# Reading an antibody interface with GNAT10, mutant by mutant

The target is chloroplastic GCN5-related N-acetyltransferase 10 (GNAT10) from Arabidopsis thaliana. The site of interest is a largely helical surface bordered by loops and strands, and the binder is an antibody Fv with heavy and light variable domains.

Target sequence: CASTESLTSLTQNNAAEIELKYLVSQHGWDVRRLNRDDEDEIRRVSLVQAEAFHIPLALFDDFFFMFFQAEVLSALLYKLKNSPPDRYACLVAEQTSETETLSSSSVVGVVDVTAQTESSVLRYFPGVEEYLYVSGLAVSKSQRRKKMASTLLKACDVLCYLWGFKLLALRAYEDDAAARNLYSNAGYSVVETDPLWTSTWIGRKRRVLMSKRFS

Starting antibody: VH: EVQLVESGGGLVQPGGSLRLSCAASGFTFSVYYIHWVRQAPGKGLEWVAYIDPDSGWTYYADSVKGRFTISADTSKNTAYLQMNSLRAEDTAVYYCAREWDKPEAFDIWGQGTLVTVSS VL: DIQMTQSPSSLSASVGDRVTITCRASQTISTWLNWYQQKPGKAPKLLILAASSLQSGVPSRFSGSRSGTDFTLTISSLQPEDFATYYCQQSWDTPHTFGQGTKVEIK

Predicted starting complex, target first:
Amino acid sequence: CASTESLTSLTQNNAAEIELKYLVSQHGWDVRRLNRDDEDEIRRVSLVQAEAFHIPLALFDDFFFMFFQAEVLSALLYKLKNSPPDRYACLVAEQTSETETLSSSSVVGVVDVTAQTESSVLRYFPGVEEYLYVSGLAVSKSQRRKKMASTLLKACDVLCYLWGFKLLALRAYEDDAAARNLYSNAGYSVVETDPLWTSTWIGRKRRVLMSKRFS
Amino acid sequence: EVQLVESGGGLVQPGGSLRLSCAASGFTFSVYYIHWVRQAPGKGLEWVAYIDPDSGWTYYADSVKGRFTISADTSKNTAYLQMNSLRAEDTAVYYCAREWDKPEAFDIWGQGTLVTVSS
Amino acid sequence: DIQMTQSPSSLSASVGDRVTITCRASQTISTWLNWYQQKPGKAPKLLILAASSLQSGVPSRFSGSRSGTDFTLTISSLQPEDFATYYCQQSWDTPHTFGQGTKVEIK
Repeated sequence: CASTESLTSLTQNNAAEIELKYLVSQHGWDVRRLNRDDEDEIRRVSLVQAEAFHIPLALFDDFFFMFFQAEVLSALLYKLKNSPPDRYACLVAEQTSETETLSSSSVVGVVDVTAQTESSVLRYFPGVEEYLYVSGLAVSKSQRRKKMASTLLKACDVLCYLWGFKLLALRAYEDDAAARNLYSNAGYSVVETDPLWTSTWIGRKRRVLMSKRFS
Repeated sequence: EVQLVESGGGLVQPGGSLRLSCAASGFTFSVYYIHWVRQAPGKGLEWVAYIDPDSGWTYYADSVKGRFTISADTSKNTAYLQMNSLRAEDTAVYYCAREWDKPEAFDIWGQGTLVTVSS
Repeated sequence: DIQMTQSPSSLSASVGDRVTITCRASQTISTWLNWYQQKPGKAPKLLILAASSLQSGVPSRFSGSRSGTDFTLTISSLQPEDFATYYCQQSWDTPHTFGQGTKVEIK
């Protein structure tokens, strides 16, 4: 049998390595990093991501959603396990505790931030060797409220400062005016619009690379 | 047409109270944050407080915290600023302003209402 | 609270001049800075948001830029209707503080 001291020691060591600091707290939203030791939170985040990016099917949608959510969860677990803590973060938004119920299901928005070195971005920024890529911005359908997206984007700015990066980048579909306006209002500028001659007409939508410089 | 109209300003003695109103028209009131920003005569702009009419979330500048209360009535498309324990330094033109949730900027302002605190 | 220091406090310029107004934040605020124009007796009017994005209906002679914690509003060719006081405002953190203002007078 494992001793009580052995179990207590393992718990205490893990607790000392976890620090849940709010990166941004504004407008009734608190944004922090996903707690990688909280399995319920990881499942909640995978659900928020899955609901935001699932393409519903006319038949058997519940069945395919289960497989899609499992794939999202698996990808999230892989990134949490295999990424250095200063090169990947899953940021989560929750309602400020003063106005929340005591419910354990508090995460309502998410965004991924990943350090990258892709030449498709870096070719536009001489002297920049790596950047932070913002992706997967998603808000729970049941909990949409003002300022959540902008607060998540401010938290991306905070990580950029904390990790010492000089460039944030993201892509939005050219025809998604709402997303482009969201990012423009958060200080992102268009770097590249796909030329008409480079677009694929086999169903690929054209995208806009947007960036935010920190110097 | 989109507009905000402030009312309720006037002359009040130190220690007195006054209630300002900010009536909104031409837009869905609950979609936006409503702010109060004041400007003392000949001085710059000073932010005072805001409210999210939808959730009831509020935030106050330290200079007015505990003395001023911001509130909203979505059925009347109106925000209020209850000012208690007024001081001479509260003398200002009080503007209400609309903040859109994405740009965090004040895109629509009222014309302002003057509050004078003097004995 | 984040302090916004605006300079100059006032300036005089002729129609057609290039005018530059500077605003410095007491800490990093990323790109979360807005510019407003206020004419005498009127409410402020939003000009620029997120440091450099022009508000709809604002003439293209207005532009904004950022270098670190220093933000600049530029009027490329001053017009008679640009006589006003200009304020910066940070929207990075609450409270959303304003600069002291820059009064632009036309000679």

Numbering runs sequentially along each chain and follows no antibody scheme. Every structure and change in binding here is computed, and none is confirmed by measurement. Each mutant is built on, and compared with, the best design so far, called the parent sequence.

## Light L49D

Would light L49D make a stronger or a weaker candidate? Much weaker, the prediction says.

Light Leu49, a framework residue, rests against target Asn185, while aspartate hardly reaches it. Heavy Lys102 gains a hydrogen bond to that asparagine, but trading a hydrophobic surface for a charge that prefers water probably costs more. The parent sequence stays.

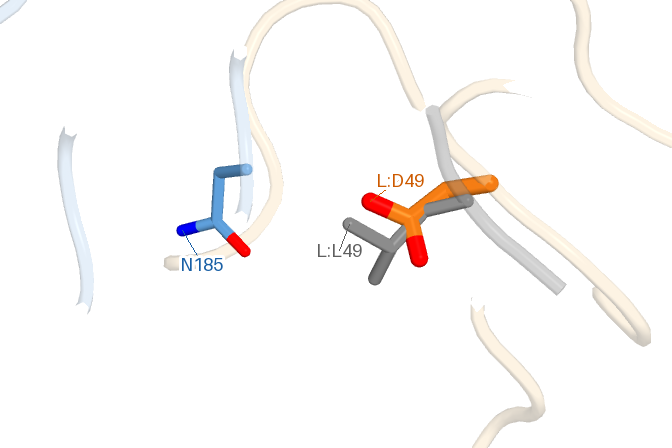
Light L49D beside target Asn185, with the old side chain in gray, the new one in orange and the target in blue. In every panel, a dashed line is a polar contact in that particular model; some don't hold up in repeat predictions, and the text doesn't count them.

## Light L49Y

In what direction, if any, would light L49Y move binding? Upward, by the prediction.

Tyrosine keeps the contact with target Asn185, and its ring plausibly offers the flat amide a broader surface than leucine does. Elsewhere, light His96 gains a hydrogen bond to target His27, although heavy Pro103 leaves Asn185 and light Trp92 loses a backbone bond to target Lys154. This mutant becomes the parent sequence.

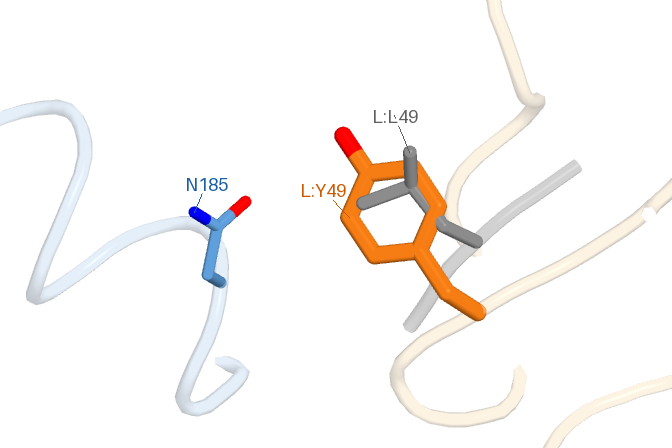
Light L49Y beside target Asn185.

## Heavy S55Y and W100L

If heavy S55Y and W100L were made together, would binding suffer? Yes, predicted binding falls sharply.

In the parent sequence, heavy Ser55 only grazes target Arg144, as heavy Trp100 does target Gln143. The mutant cannot be placed reliably on the target, so contacts do not explain the loss, and neither replacement can be singled out. Both are dropped.

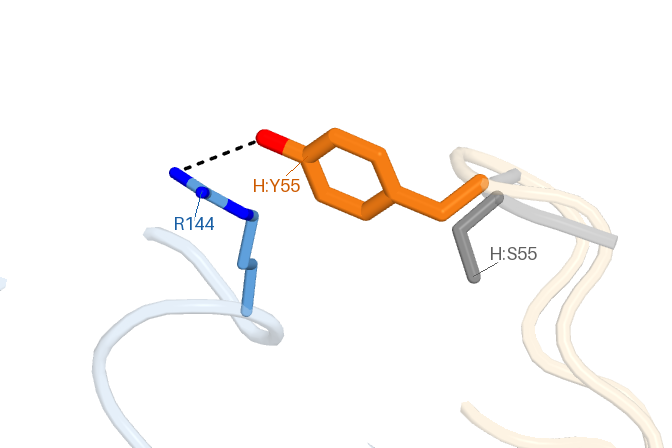
Heavy S55Y near target Arg144.

## Heavy D101S

Does binding get worse or better with heavy D101S? Far worse, as modelled.

Heavy Asp101 hydrogen-bonds to target Asn181 and, through its backbone, to target Asn185. Serine yields no trustworthy model of the complex. The aspartate may help hold the third heavy-chain binding loop in shape, and it stays.

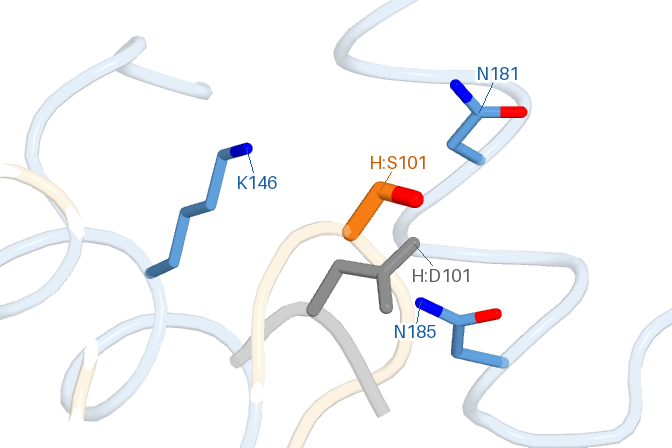
Heavy D101S with target Lys146, Asn181 and Asn185.

## Heavy K102I and light S30H

Would heavy K102I with light S30H be a stronger or a weaker candidate? Much weaker, according to the calculation.

Heavy Lys102 merely brushes target Asn185, whereas isoleucine settles among target Ala149, Ser150, Leu182, Asn185 and Ala186. Histidine at light 30 reaches target Phe214 but gives up serine's hydrogen bonds to target Asp157, Tyr161 and Lys212. The antibody also shifts, and heavy Asp101 loses its hydrogen bonds. These polar losses may outweigh the new packing. Neither replacement is kept.

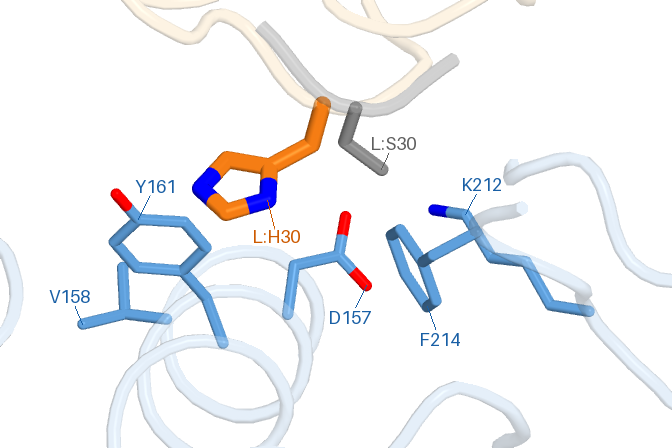
Light S30H among target Asp157, Val158, Tyr161, Lys212 and Phe214.

## Heavy Y33W and K102Q

Which way, if at all, would heavy Y33W and K102Q move binding? Downward, in the model.

Tryptophan at heavy 33 keeps tyrosine's contact with target Lys147 and adds target His27. Glutamine at heavy 102 lies against target Ser150 and Leu182. Again the antibody shifts and heavy Asp101 loses its hydrogen bonds, so the new contacts may come at the expense of overall fit. The parent sequence stands.

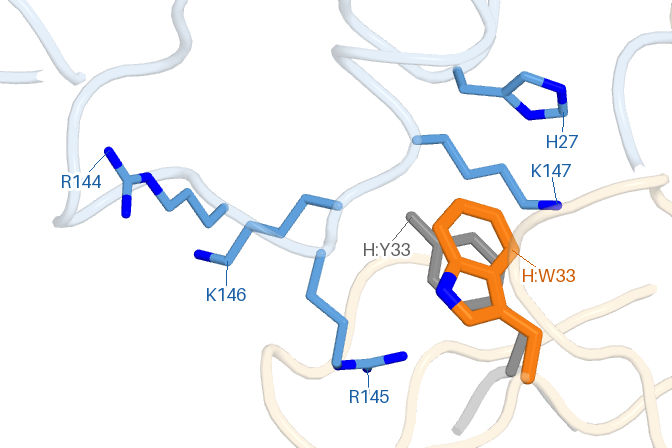
Heavy Y33W with target His27 and the loop from Arg144 to Lys147.

## Heavy V31D and K102M

Would binding suffer with heavy V31D and K102M? No, it is predicted to improve slightly.

Heavy 31 remains peripheral, skimming target Lys146 in place of Gln143. Methionine at heavy 102 nestles among target Ala149, Ser150, Leu153, Leu182, Asn185 and Ala186, with a backbone hydrogen bond to Asn185. A flexible, uncharged side chain plausibly suits this partly hydrophobic patch.

Heavy Ser30, Tyr33 and Asp52 also engage target Lys146. Heavy Asp101 loses its asparagine bonds here too, so those appear dispensable. The pair shares the credit, and both enter the parent sequence.

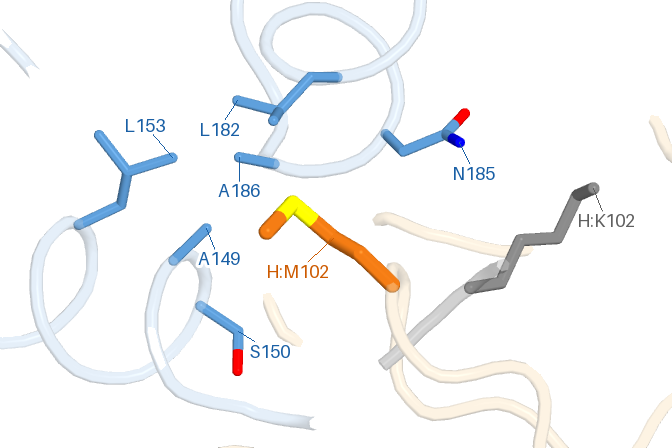
Heavy K102M among target Ala149, Ser150, Leu153, Leu182, Asn185 and Ala186.

## Heavy D31Y and light S30N

Is binding better or worse with heavy D31Y and light S30N? Worse, the model suggests.

Heavy Tyr31 leans on target Arg144. Asparagine at light 30 reaches target Phe214 and hydrogen-bonds to target Lys212, but loses serine's bond to target Asp157. That bond may matter more than the additions, though this pair alone cannot show it. Neither replacement carries forward.

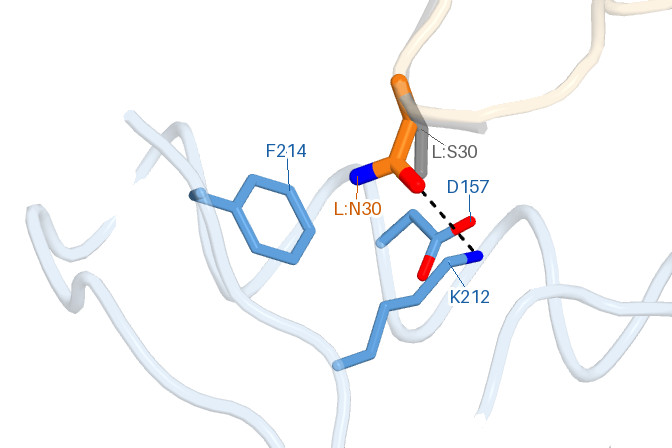
Light S30N with target Asp157, Lys212 and Phe214.

## Heavy W57L and light W92Q

Would heavy W57L with light W92Q make a stronger or a weaker candidate? Neither; the prediction is about the same.

Leucine at heavy 57 keeps contact with target His27 but loses Gly28. Glutamine at light 92 gives up tryptophan's packing against target Lys154, Asp157 and Val158, yet retains the backbone hydrogen bonds to target Gln26 and Lys154. Either these large rings contribute little, or gains elsewhere compensate, such as a salt bridge from heavy Asp101 to target Lys147. The parent sequence is unchanged.

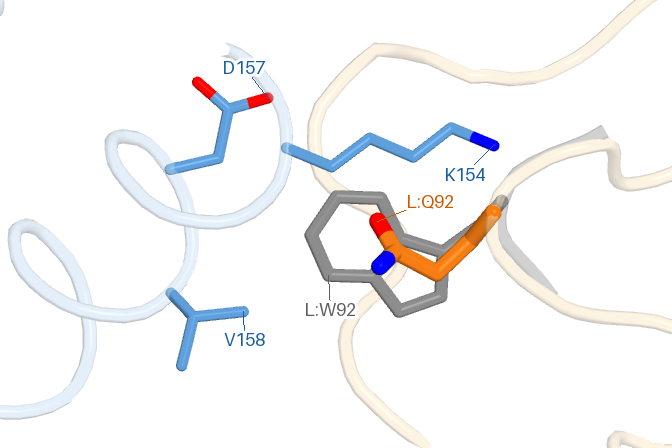
Light W92Q beside target Lys154, Asp157 and Val158.

## Heavy W57Y

In what direction, if any, would heavy W57Y move binding? Predicted binding stays roughly put.

Tyrosine covers target His27 and Gly28 just as tryptophan does, so the smaller ring seems to do the same job. New contacts elsewhere, including heavy Trp100 against target Asn185, bring no clear benefit, and the replacement is not adopted here.

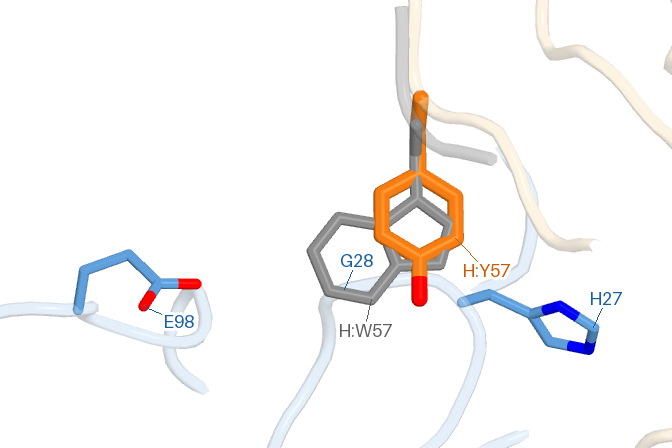
Heavy W57Y with target His27, Gly28 and Glu98.

## Heavy W57Y and light H96Y

If heavy W57Y came with light H96Y, would binding suffer? No, it is expected to improve.

Light His96 sits at the fringe of target His27, whereas the longer tyrosine presses against it and forms a hydrogen bond. Heavy Tyr57 now bonds to the backbone of target Gly28 and meets target Arg144, which heavy Ser55 also engages. Since W57Y alone is neutral, the gain likely depends on H96Y, by itself or in cooperation with it. Both join the parent sequence.

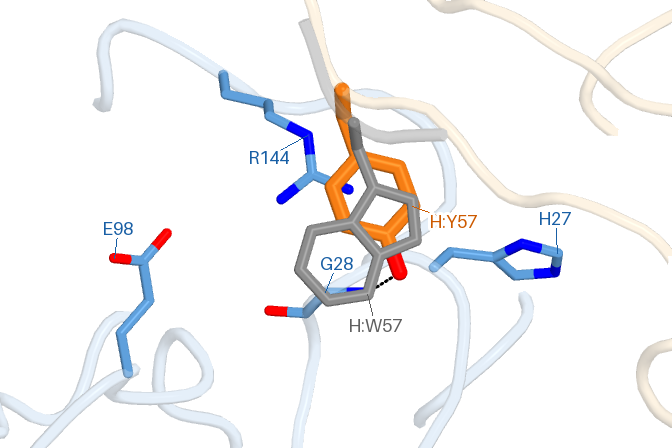
Heavy W57Y with target His27, Gly28, Glu98 and Arg144.

## Light S53D and Y96Q

Does binding get worse or better with light S53D and Y96Q? Most likely neither, by the calculation.

Light 53 stays on the margin near target Ser184. Glutamine at light 96 loses the hydrogen bond and most of the contact with target His27, while heavy Asp54 gains a salt bridge to target Arg144. That may compensate, and it suggests that light Tyr96 is not indispensable. The parent sequence is retained.

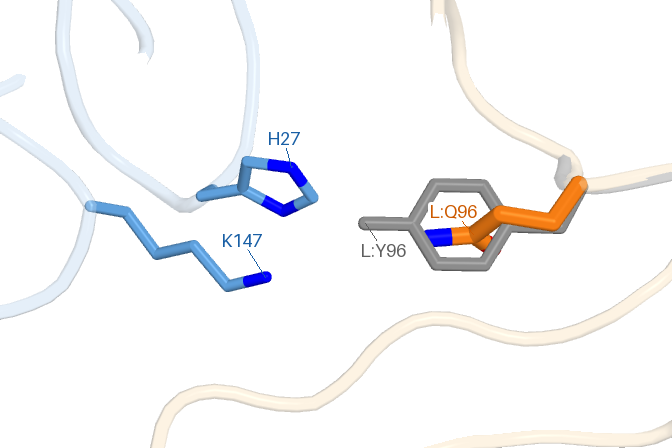
Light Y96Q near target His27 and Lys147.

## Heavy D31Y

Would heavy D31Y alone give a stronger or a weaker candidate? The two are modelled as about equal.

Aspartate and tyrosine both make only glancing contact with target Lys146, and target Arg144 trades heavy Ser55 and Tyr57 for heavy Asp54. This tolerance points to light S30N as the likelier cause of the earlier paired loss, although the background has since changed. Heavy Asp31 stays.

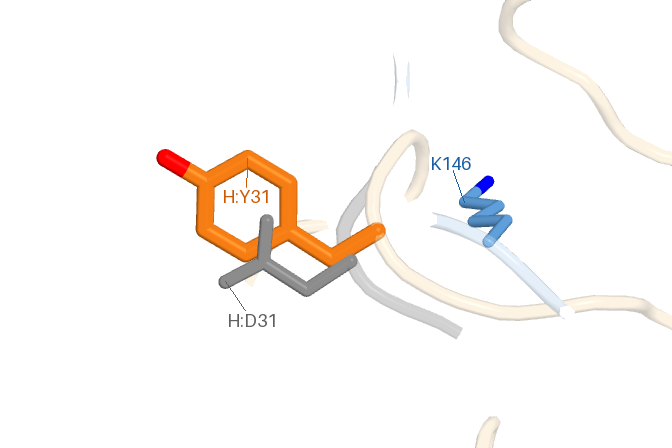
Heavy D31Y beside target Lys146.

## Heavy P103H and light S91Q

Which way, if any, would heavy P103H and light S91Q move binding? Downward, the prediction says.

Light 91 keeps its backbone hydrogen bond to target Lys154. Histidine at heavy 103 loses proline's close contact with target Asn185, and neighbouring Met102 loses its hold on target Ala149 and Ser150 along with its backbone bond to Asn185. Proline's rigidity may position this loop, but the replacements are not tested separately. Both are dropped.

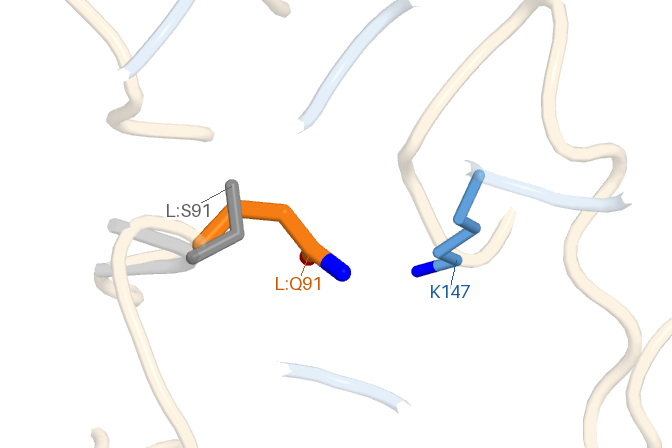
Light S91Q near target Lys147.

## The resulting design

The best design carries heavy V31D, W57Y and K102M with light L49Y and H96Y. It is predicted to bind far better than the starting antibody, and its interface is modelled with confidence.

Final sequence: VH: EVQLVESGGGLVQPGGSLRLSCAASGFTFSDYYIHWVRQAPGKGLEWVAYIDPDSGYTYYADSVKGRFTISADTSKNTAYLQMNSLRAEDTAVYYCAREWDMPEAFDIWGQGTLVTVSS VL: DIQMTQSPSSLSASVGDRVTITCRASQTISTWLNWYQQKPGKAPKLLIYAASSLQSGVPSRFSGSRSGTDFTLTISSLQPEDFATYYCQQSWDTPYTFGQGTKVEIK

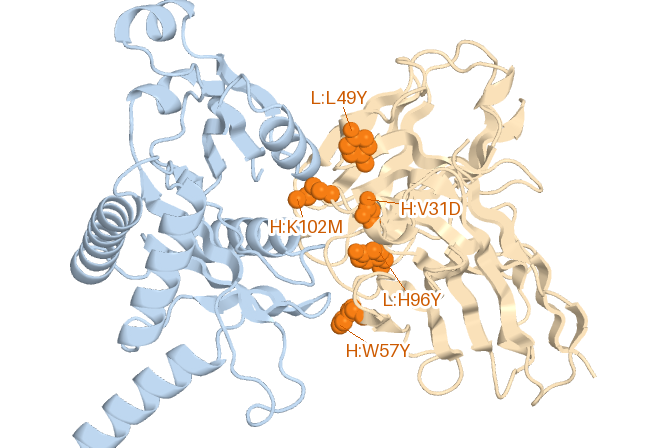
The whole complex, with the target in pale blue, the antibody in pale orange and side chains that differ from the start as orange spheres.

## What GNAT10 wants from a binder

The predictions favor designs that meet the target's basic residues with acidic ones: heavy Asp52 pairs with target Arg144 and Lys146, heavy Glu99 with Lys147, and heavy Glu104 with Lys147 and Lys154. These roles rest on modelled contacts alone, as do those of light Thr31 and Trp32 around target Lys212 and Asp157.

Near target Asn185, they favor an aromatic ring at light 49 and aspartate at heavy 101. Paired replacements suggest, less firmly, a flexible hydrophobic residue at heavy 102 and proline at heavy 103. Around target His27, tyrosines at heavy 57 and light 96 offer both packing and hydrogen bonds, while target Asp157 appears to prefer a small hydroxyl side chain at light 30.

Heavy 31 and 57 and light 53 and 92 tolerate some variation. The predictions argue most clearly against aspartate at light 49 and serine at heavy 101, and more tentatively against enlarging light 30 or combining heavy S55Y with W100L. They also disfavor combinations that add local contact while shifting the whole antibody on its site.